# Single edits to a minibinder against a bacterial methyltransferase-domain protein

The target was a bacterial methylated-DNA-[protein]-cysteine S-methyltransferase DNA binding domain-containing protein.

Target sequence: MAKHSDELAQQILTVVDLIPRGQVASYGQVARLAGLPQHARLVGYVLKQLDAGADLPWHRVINSQGKIGLGKLDDDGANVQQQKLLAEGVAVIAGKIDLKKYQWKG

Starting minibinder, 87 residues: SQEEEDRGETVEEYRALLVELRAQLPFLQAAQISLQAQQREDVPADPSERNIRRYEAAAELMKFIIRNSRERIRRVEGNLAEAEAAQ

A model of the two together, with the target as the first chain:
Amino acid sequence: MAKHSDELAQQILTVVDLIPRGQVASYGQVARLAGLPQHARLVGYVLKQLDAGADLPWHRVINSQGKIGLGKLDDDGANVQQQKLLAEGVAVIAGKIDLKKYQWKG
Amino acid sequence: SQEEEDRGETVEEYRALLVELRAQLPFLQAAQISLQAQQREDVPADPSERNIRRYEAAAELMKFIIRNSRERIRRVEGNLAEAEAAQ
């Protein structure tokens, strides 16, 4: 009897790892690609458990309205997700991203 | 004898599940094609062992998810047919 939640987390993280630099995906999109179409909240939960320094592009996952929401802060209180996206050339304006421009096709 | 635990698996629940499963399969198949195209562009540009392995892991996952999706559809179709026959 495998640990079911660990397997689901692995599926989610494998999909997240494929999001290209400079593109974003919604929680629902990641869930569908991971074979878990009704589990967008689980995607959020799994990503919130990651350390901000995790070597995995968790910052490329946003909500369906294009808003960042993973709330990880650096020592100065700055939003790490926003900083990482800006460093990749993804415009983040008032916490929102233009999905028509940046959304991953997967 | 009754499957007391679930009490959730009615004909209508099976039909609703099939609608969702059948709607998701084309997205998974399109995503697989898109990932293959992404791989064909990205791996030659970065042929590192790490990059090759992550695309291989993703390809295996996508195969597994699509196969499981098809099997789940077949299983639910069978369950639905049995439930409809019992009505």

Every structure and outcome here was computed rather than measured, and would need confirming at the bench.

1. With L61E, the binder was expected to bind less tightly than the template, meaning the best design so far, which at this point was the starting sequence. The edit put a negative charge in place of a hydrophobic leucine on the binder's third helix. Neither design could be placed on the target reliably, so I had no contacts to explain the loss. The leucine stayed.

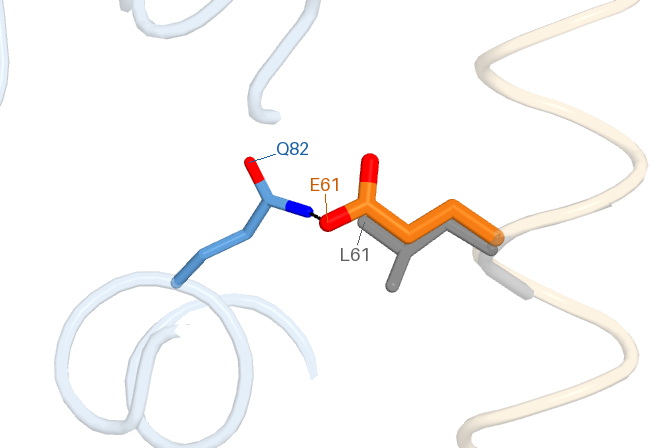
L61E near target Q82, with the old binder laid onto the new pose; in the close-ups, the old side chain is gray, the new one orange and the target's residues blue. These views use one predicted model apiece and draw its polar contacts as dashes; the text counts only contacts that most of the models share.

2. The A31L variant was compared with the template, and its predicted binding was judged worse. Here a small alanine on the binder's second helix became a bulkier leucine. Extra hydrophobic surface generally helps only where there is room for it, but with both poses uncertain, I couldn't tell whether crowding was the problem. The edit was dropped.

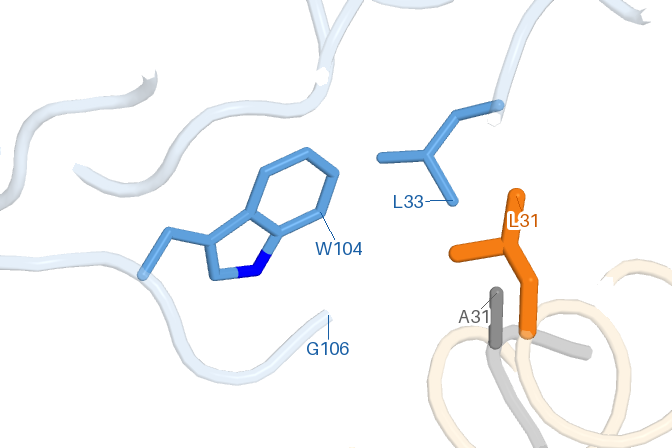
A31L, shown with target L33, W104 and G106.

3. Carrying L35Q, the binder was predicted to attach to the target less firmly. This edit, also on the second helix, exchanged a nonpolar side chain for a polar amide of similar size. Losing hydrophobic surface may have been the cost, although again neither design had a pose dependable enough to check that against. The starting sequence remained the template.

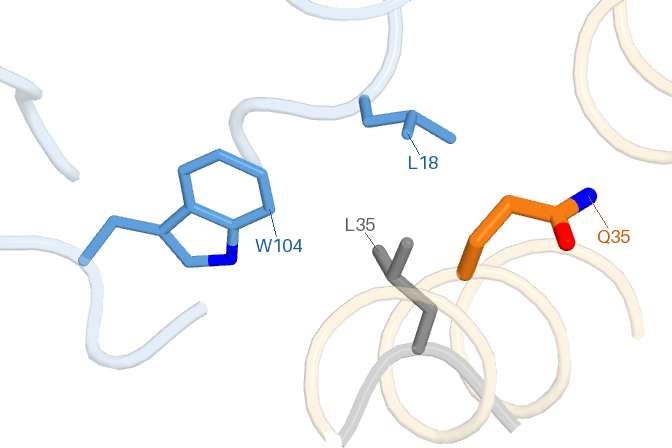
L35Q, shown with target L18 and W104.

4. My read on Q24E, from the prediction, was a probable gain in affinity, and a large one. With glutamine at this second-helix position, the binder had no well-defined place on the target. With glutamate it had one, in which binder E24 lay against target R32 and formed a salt bridge with it. The two side chains have nearly the same shape, so the likely explanation was the new negative charge pairing with the positive arginine. Q24E was carried forward.

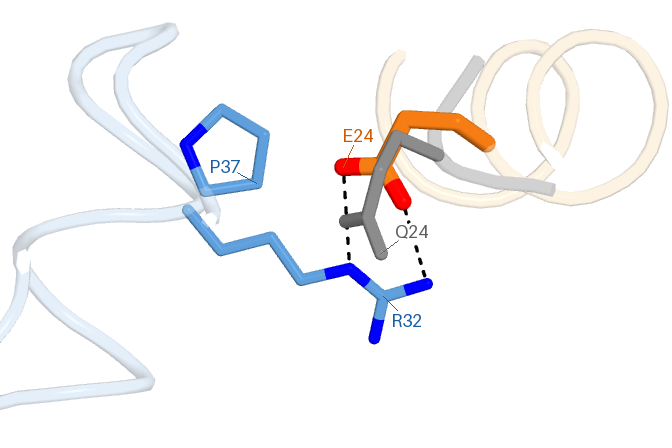
Q24E, shown with target R32 and P37.

5. The bottom line on E24Y was improved predicted binding. The glutamate's salt bridge to target R32 disappeared, but the tyrosine made a hydrogen bond to the backbone of that same residue and rested against target P37, in a nearby loop. Aromatic rings often sit well on proline, and an exposed salt bridge has to compete with water. A ring contact plus a hydrogen bond was therefore plausibly worth more than the charge pair. The template now carried Y24.

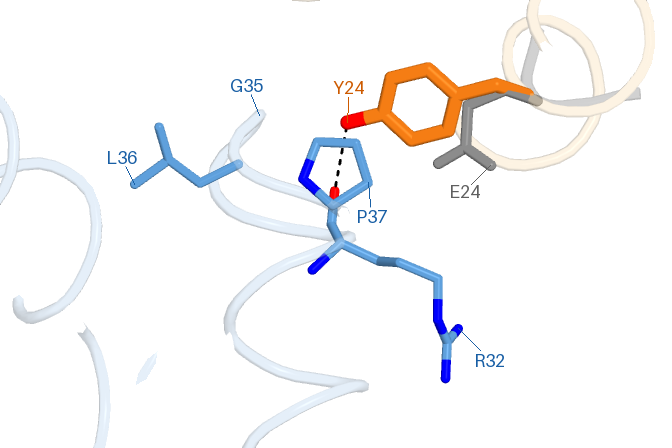
E24Y, shown with target R32, G35, L36 and P37.

6. Applied to the template, I65T was roughly neutral for modelled binding. Isoleucine at this third-helix position touched target A34 and G35, while the smaller, more polar threonine reached only G35. Apparently the contact with A34 contributed little, or something else made up for it. With no clear advantage from the edit, the template kept I65.

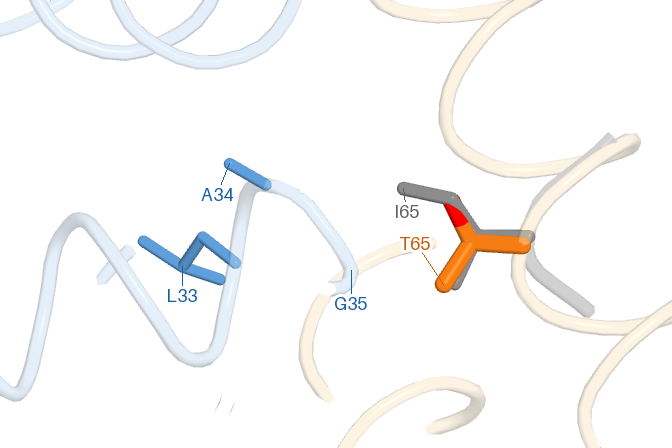
I65T, shown with target L33, A34 and G35.

7. With Q38W, the binder was expected to bind far less tightly. In the template, this second-helix glutamine formed hydrogen bonds with the backbone of target L18 and with target W104. With tryptophan there, the binder could no longer be positioned with any certainty. A glutamine amide can both donate and accept hydrogen bonds, whereas tryptophan offers a donor on a large, rigid ring. Lost bonds, added bulk or both could have been responsible, and binder Q38 stayed.

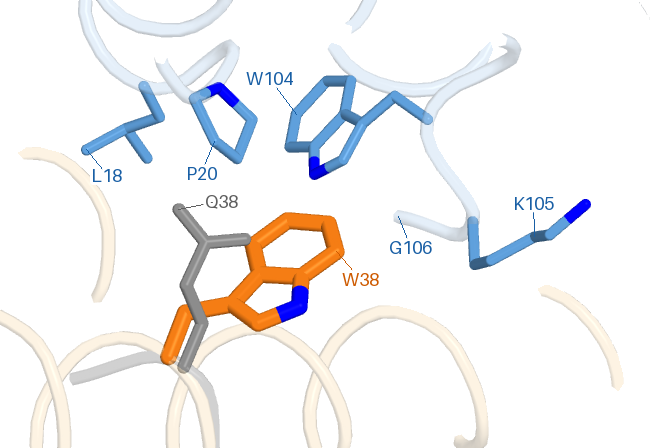
Q38W, with the variant laid onto the template's pose beside target L18, P20, W104, K105 and G106.

8. The M62V variant was weighed against the template, and its computed binding came out worse. The methionine, on the binder's third helix, only grazed target L33, and the shorter valine made no consistent contact with the target. So light a touch didn't fully explain the result. Valine branches close to the backbone and is less comfortable in a helix than methionine, which may have added to the cost. The template retained M62.

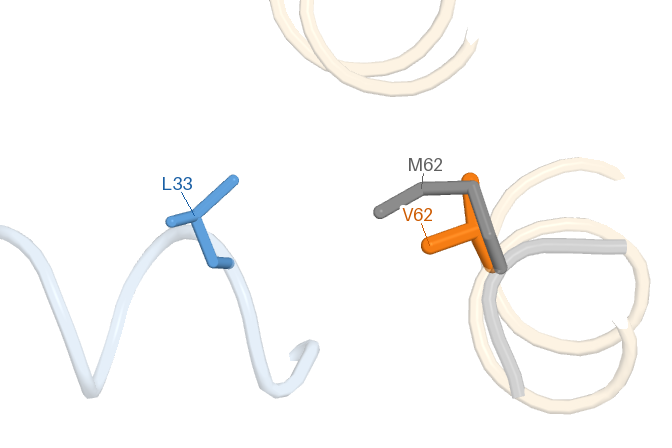
M62V, shown with target L33.

9. Carrying R50N, the binder was predicted to attach much less firmly. This third-helix arginine had formed a salt bridge with target D17 and a hydrogen bond to the backbone of target D55. The asparagine variant lacked a reliable pose altogether. Asparagine is both short and neutral, so I inferred that this acidic part of the target called for reach, positive charge or both. The edit was not kept.

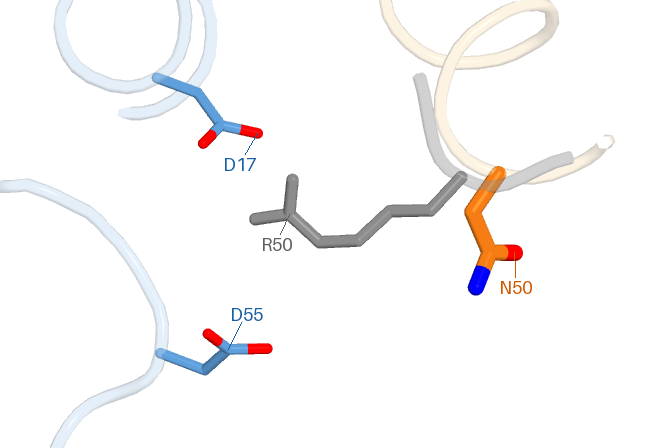
R50N, with the variant laid onto the template's pose beside target D17 and D55.

10. I read R54K as a probable gain in predicted affinity. The arginine, a turn along the helix from binder R50, had made a salt bridge with target D17, bonded to its backbone and leaned on target L18. Lysine kept the positive charge but simply lay against D17 and L18, without either polar interaction. The contacts alone didn't explain why that was better. Perhaps the slimmer side chain fitted more easily beside an aspartate that binder R50 already engaged. R54K joined Y24 in the template.

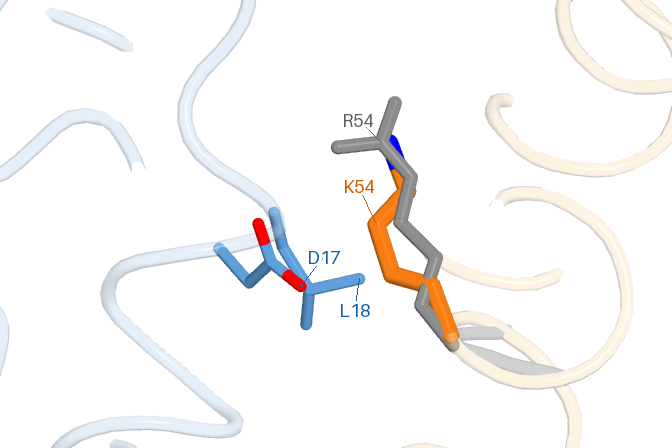
R54K, shown with target D17 and L18.

11. For F27Y, the bottom line was that predicted binding was essentially unaffected. The phenylalanine on the binder's second helix sat against target R32 and L33, and tyrosine did the same. Its added hydroxyl found no hydrogen-bonding partner on the target, which suggested that the ring common to both residues did the work. The template kept F27.

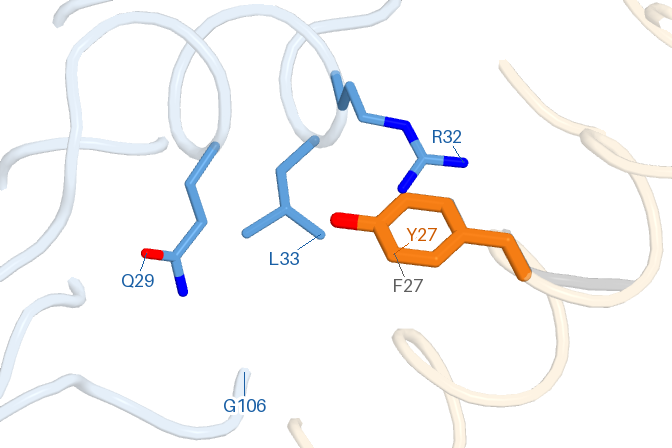
F27Y, shown with target Q29, R32, L33 and G106.

12. Applied to the template, L61R strongly disfavored binding in the prediction. The leucine had nestled against target Q11 and T14. Arginine contacted target Q10 and T14, with a hydrogen bond to the latter, and the whole binder moved. In the new position, binder F27 reached target P37, while binder Q38 pressed against target W104 and bonded to the backbone of target K105. Binder Y24, however, lost its hydrogen bond and its hold on target R32 and P37. It seemed that a long, charged side chain could be accommodated here only by giving up more valuable contacts elsewhere. The leucine stayed, as it had against glutamate.

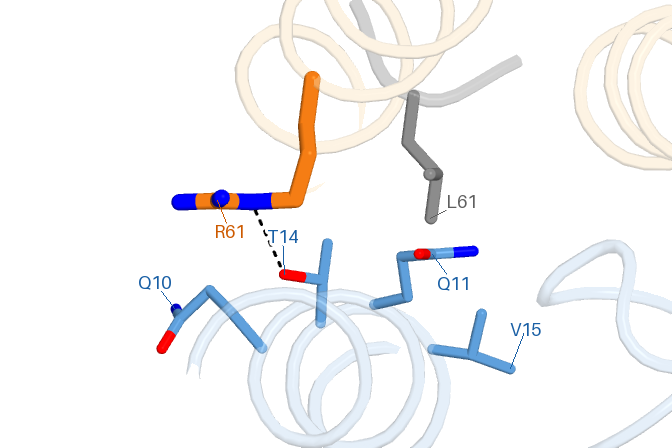
L61R, shown with target Q10, Q11, T14 and V15.

13. With L28S, the binder was expected to bind about as tightly as before. This second-helix leucine only brushed target R32, and serine had no lasting contact with the target. Elsewhere, hydrogen bonds appeared between binder E20 and target Q38, and between binder Y24 and the backbone of target G35. Either these changes were all minor or they cancelled out. The template was left as it was.

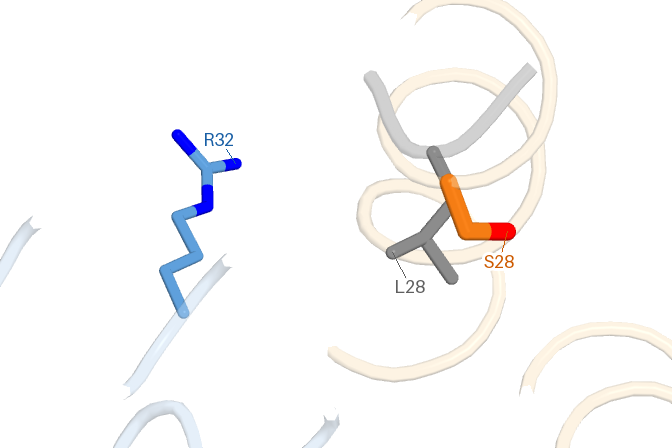
L28S, shown with target R32.

14. The Q38V variant was set against the template, and its modelled binding was judged far worse. Valine's side chain could not replace the glutamine's hydrogen bonds to target W104 and the backbone of target L18, and no trustworthy pose emerged. A small replacement had now fared badly at this position, just as the large tryptophan had. That pointed to the loss of the amide's hydrogen bonds as the shared cause, and the template kept Q38.

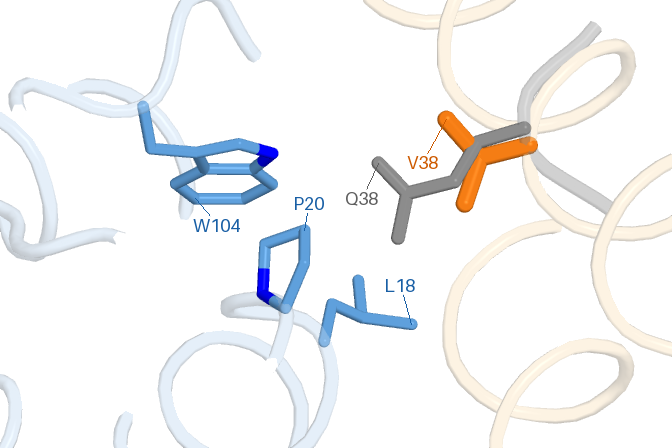
Q38V, with the variant laid onto the template's pose beside target L18, P20 and W104.

15. Carrying R50K, the binder was predicted to attach with about equal firmness. In the current template, the arginine formed salt bridges with target D17 and D55, as well as a hydrogen bond to the D55 backbone. Lysine kept only the salt bridge with D55. Taken together with the large loss for asparagine, this suggested that a long, positive side chain mattered more than the exact set of bonds. Arginine remained in the template.

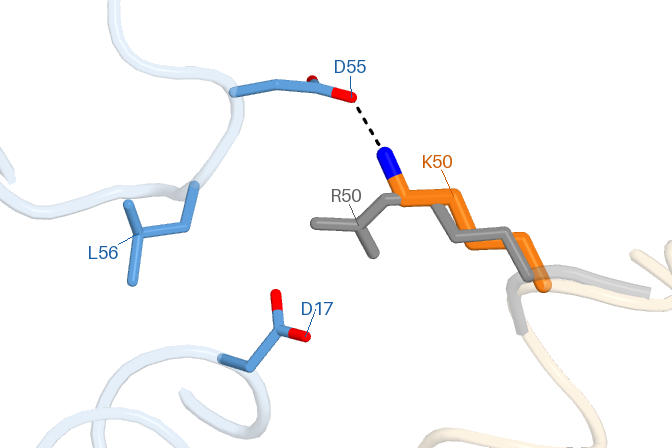
R50K, shown with target D17, D55 and L56.

16. My read on Y24R was a probable large loss in computed affinity. The tyrosine had bonded to the backbone of target R32 and lain against R32 and P37. Arginine made only glancing contact with target H4, L8 and L36, in a shifted pose. Binder F27 gained contact with target P37, binder Q38 settled against target W104, and binder K54 bonded to the backbone of target D17. In exchange, F27 left target R32 and L33, and binder R50 lost its salt bridge with target D17. Since glutamate had been favorable here, repulsion from target R32 was a plausible cause, along with the loss of the ring. The edit was dropped.

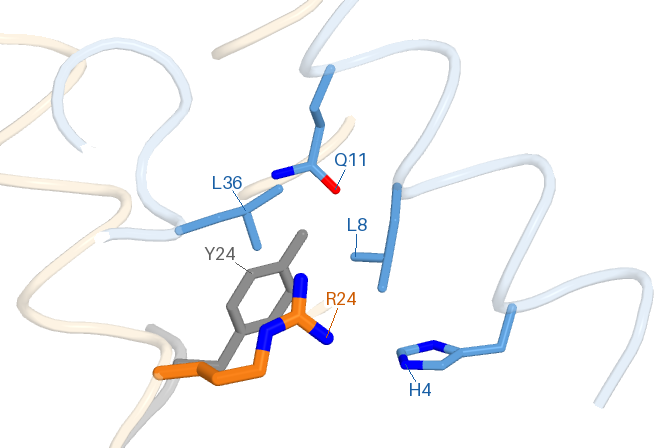
Y24R, with the old binder laid onto the new pose beside target H4, L8, Q11 and L36.

The best design overall was variant 10, which differed from the start by Q24Y+R54K. Its predicted binding was far better than that of the starting sequence, and its interface was modelled with confidence.

Final sequence: SQEEEDRGETVEEYRALLVELRAYLPFLQAAQISLQAQQREDVPADPSERNIRKYEAAAELMKFIIRNSRERIRRVEGNLAEAEAAQ

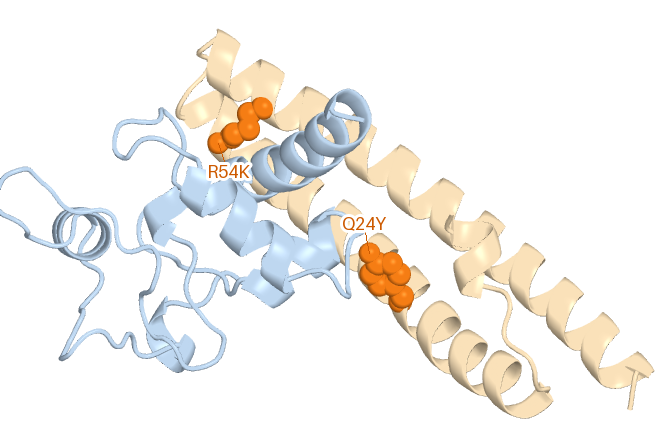
The whole final complex, with the target in pale blue, the binder in pale orange and the side chains of Q24Y+R54K as orange spheres.

So what did this target want from a binder? On the binder's second helix, the predictions favored tyrosine at position 24, with its ring against target P37 and a hydrogen bond to the backbone of target R32. Glutamate was the next best residue tried there. They also favored glutamine at binder position 38, bonding to target W104 and the L18 backbone. On the third helix, they favored a long, positive residue at position 50, either arginine or lysine, facing target D17 and D55, and lysine over arginine at position 54.

Mostly nonpolar contacts filled out the predicted interface. Binder position 27 accepted either phenylalanine or tyrosine against target R32 and L33. Leucine was preferred at binder position 35, against target L18 and W104, and at position 61, against target Q11 and T14. Binder Y55 and A58 also covered target L18, although neither was varied. Binder positions 28 and 65 were more forgiving, taking serine and threonine respectively with little change.

The predictions argued most strongly against arginine at binder positions 24 and 61, against trading the amide at 38 for a hydrophobic side chain, and against a short, neutral residue at 50. They also disfavored valine at 62 and, in the poorly placed starting design, leucine at 31, glutamine at 35 and glutamate at 61. Overall, they favored a binder that held the target's R32 and P37 patch, its L18 and W104 patch and its acidic D17 and D55 pair all in the same pose.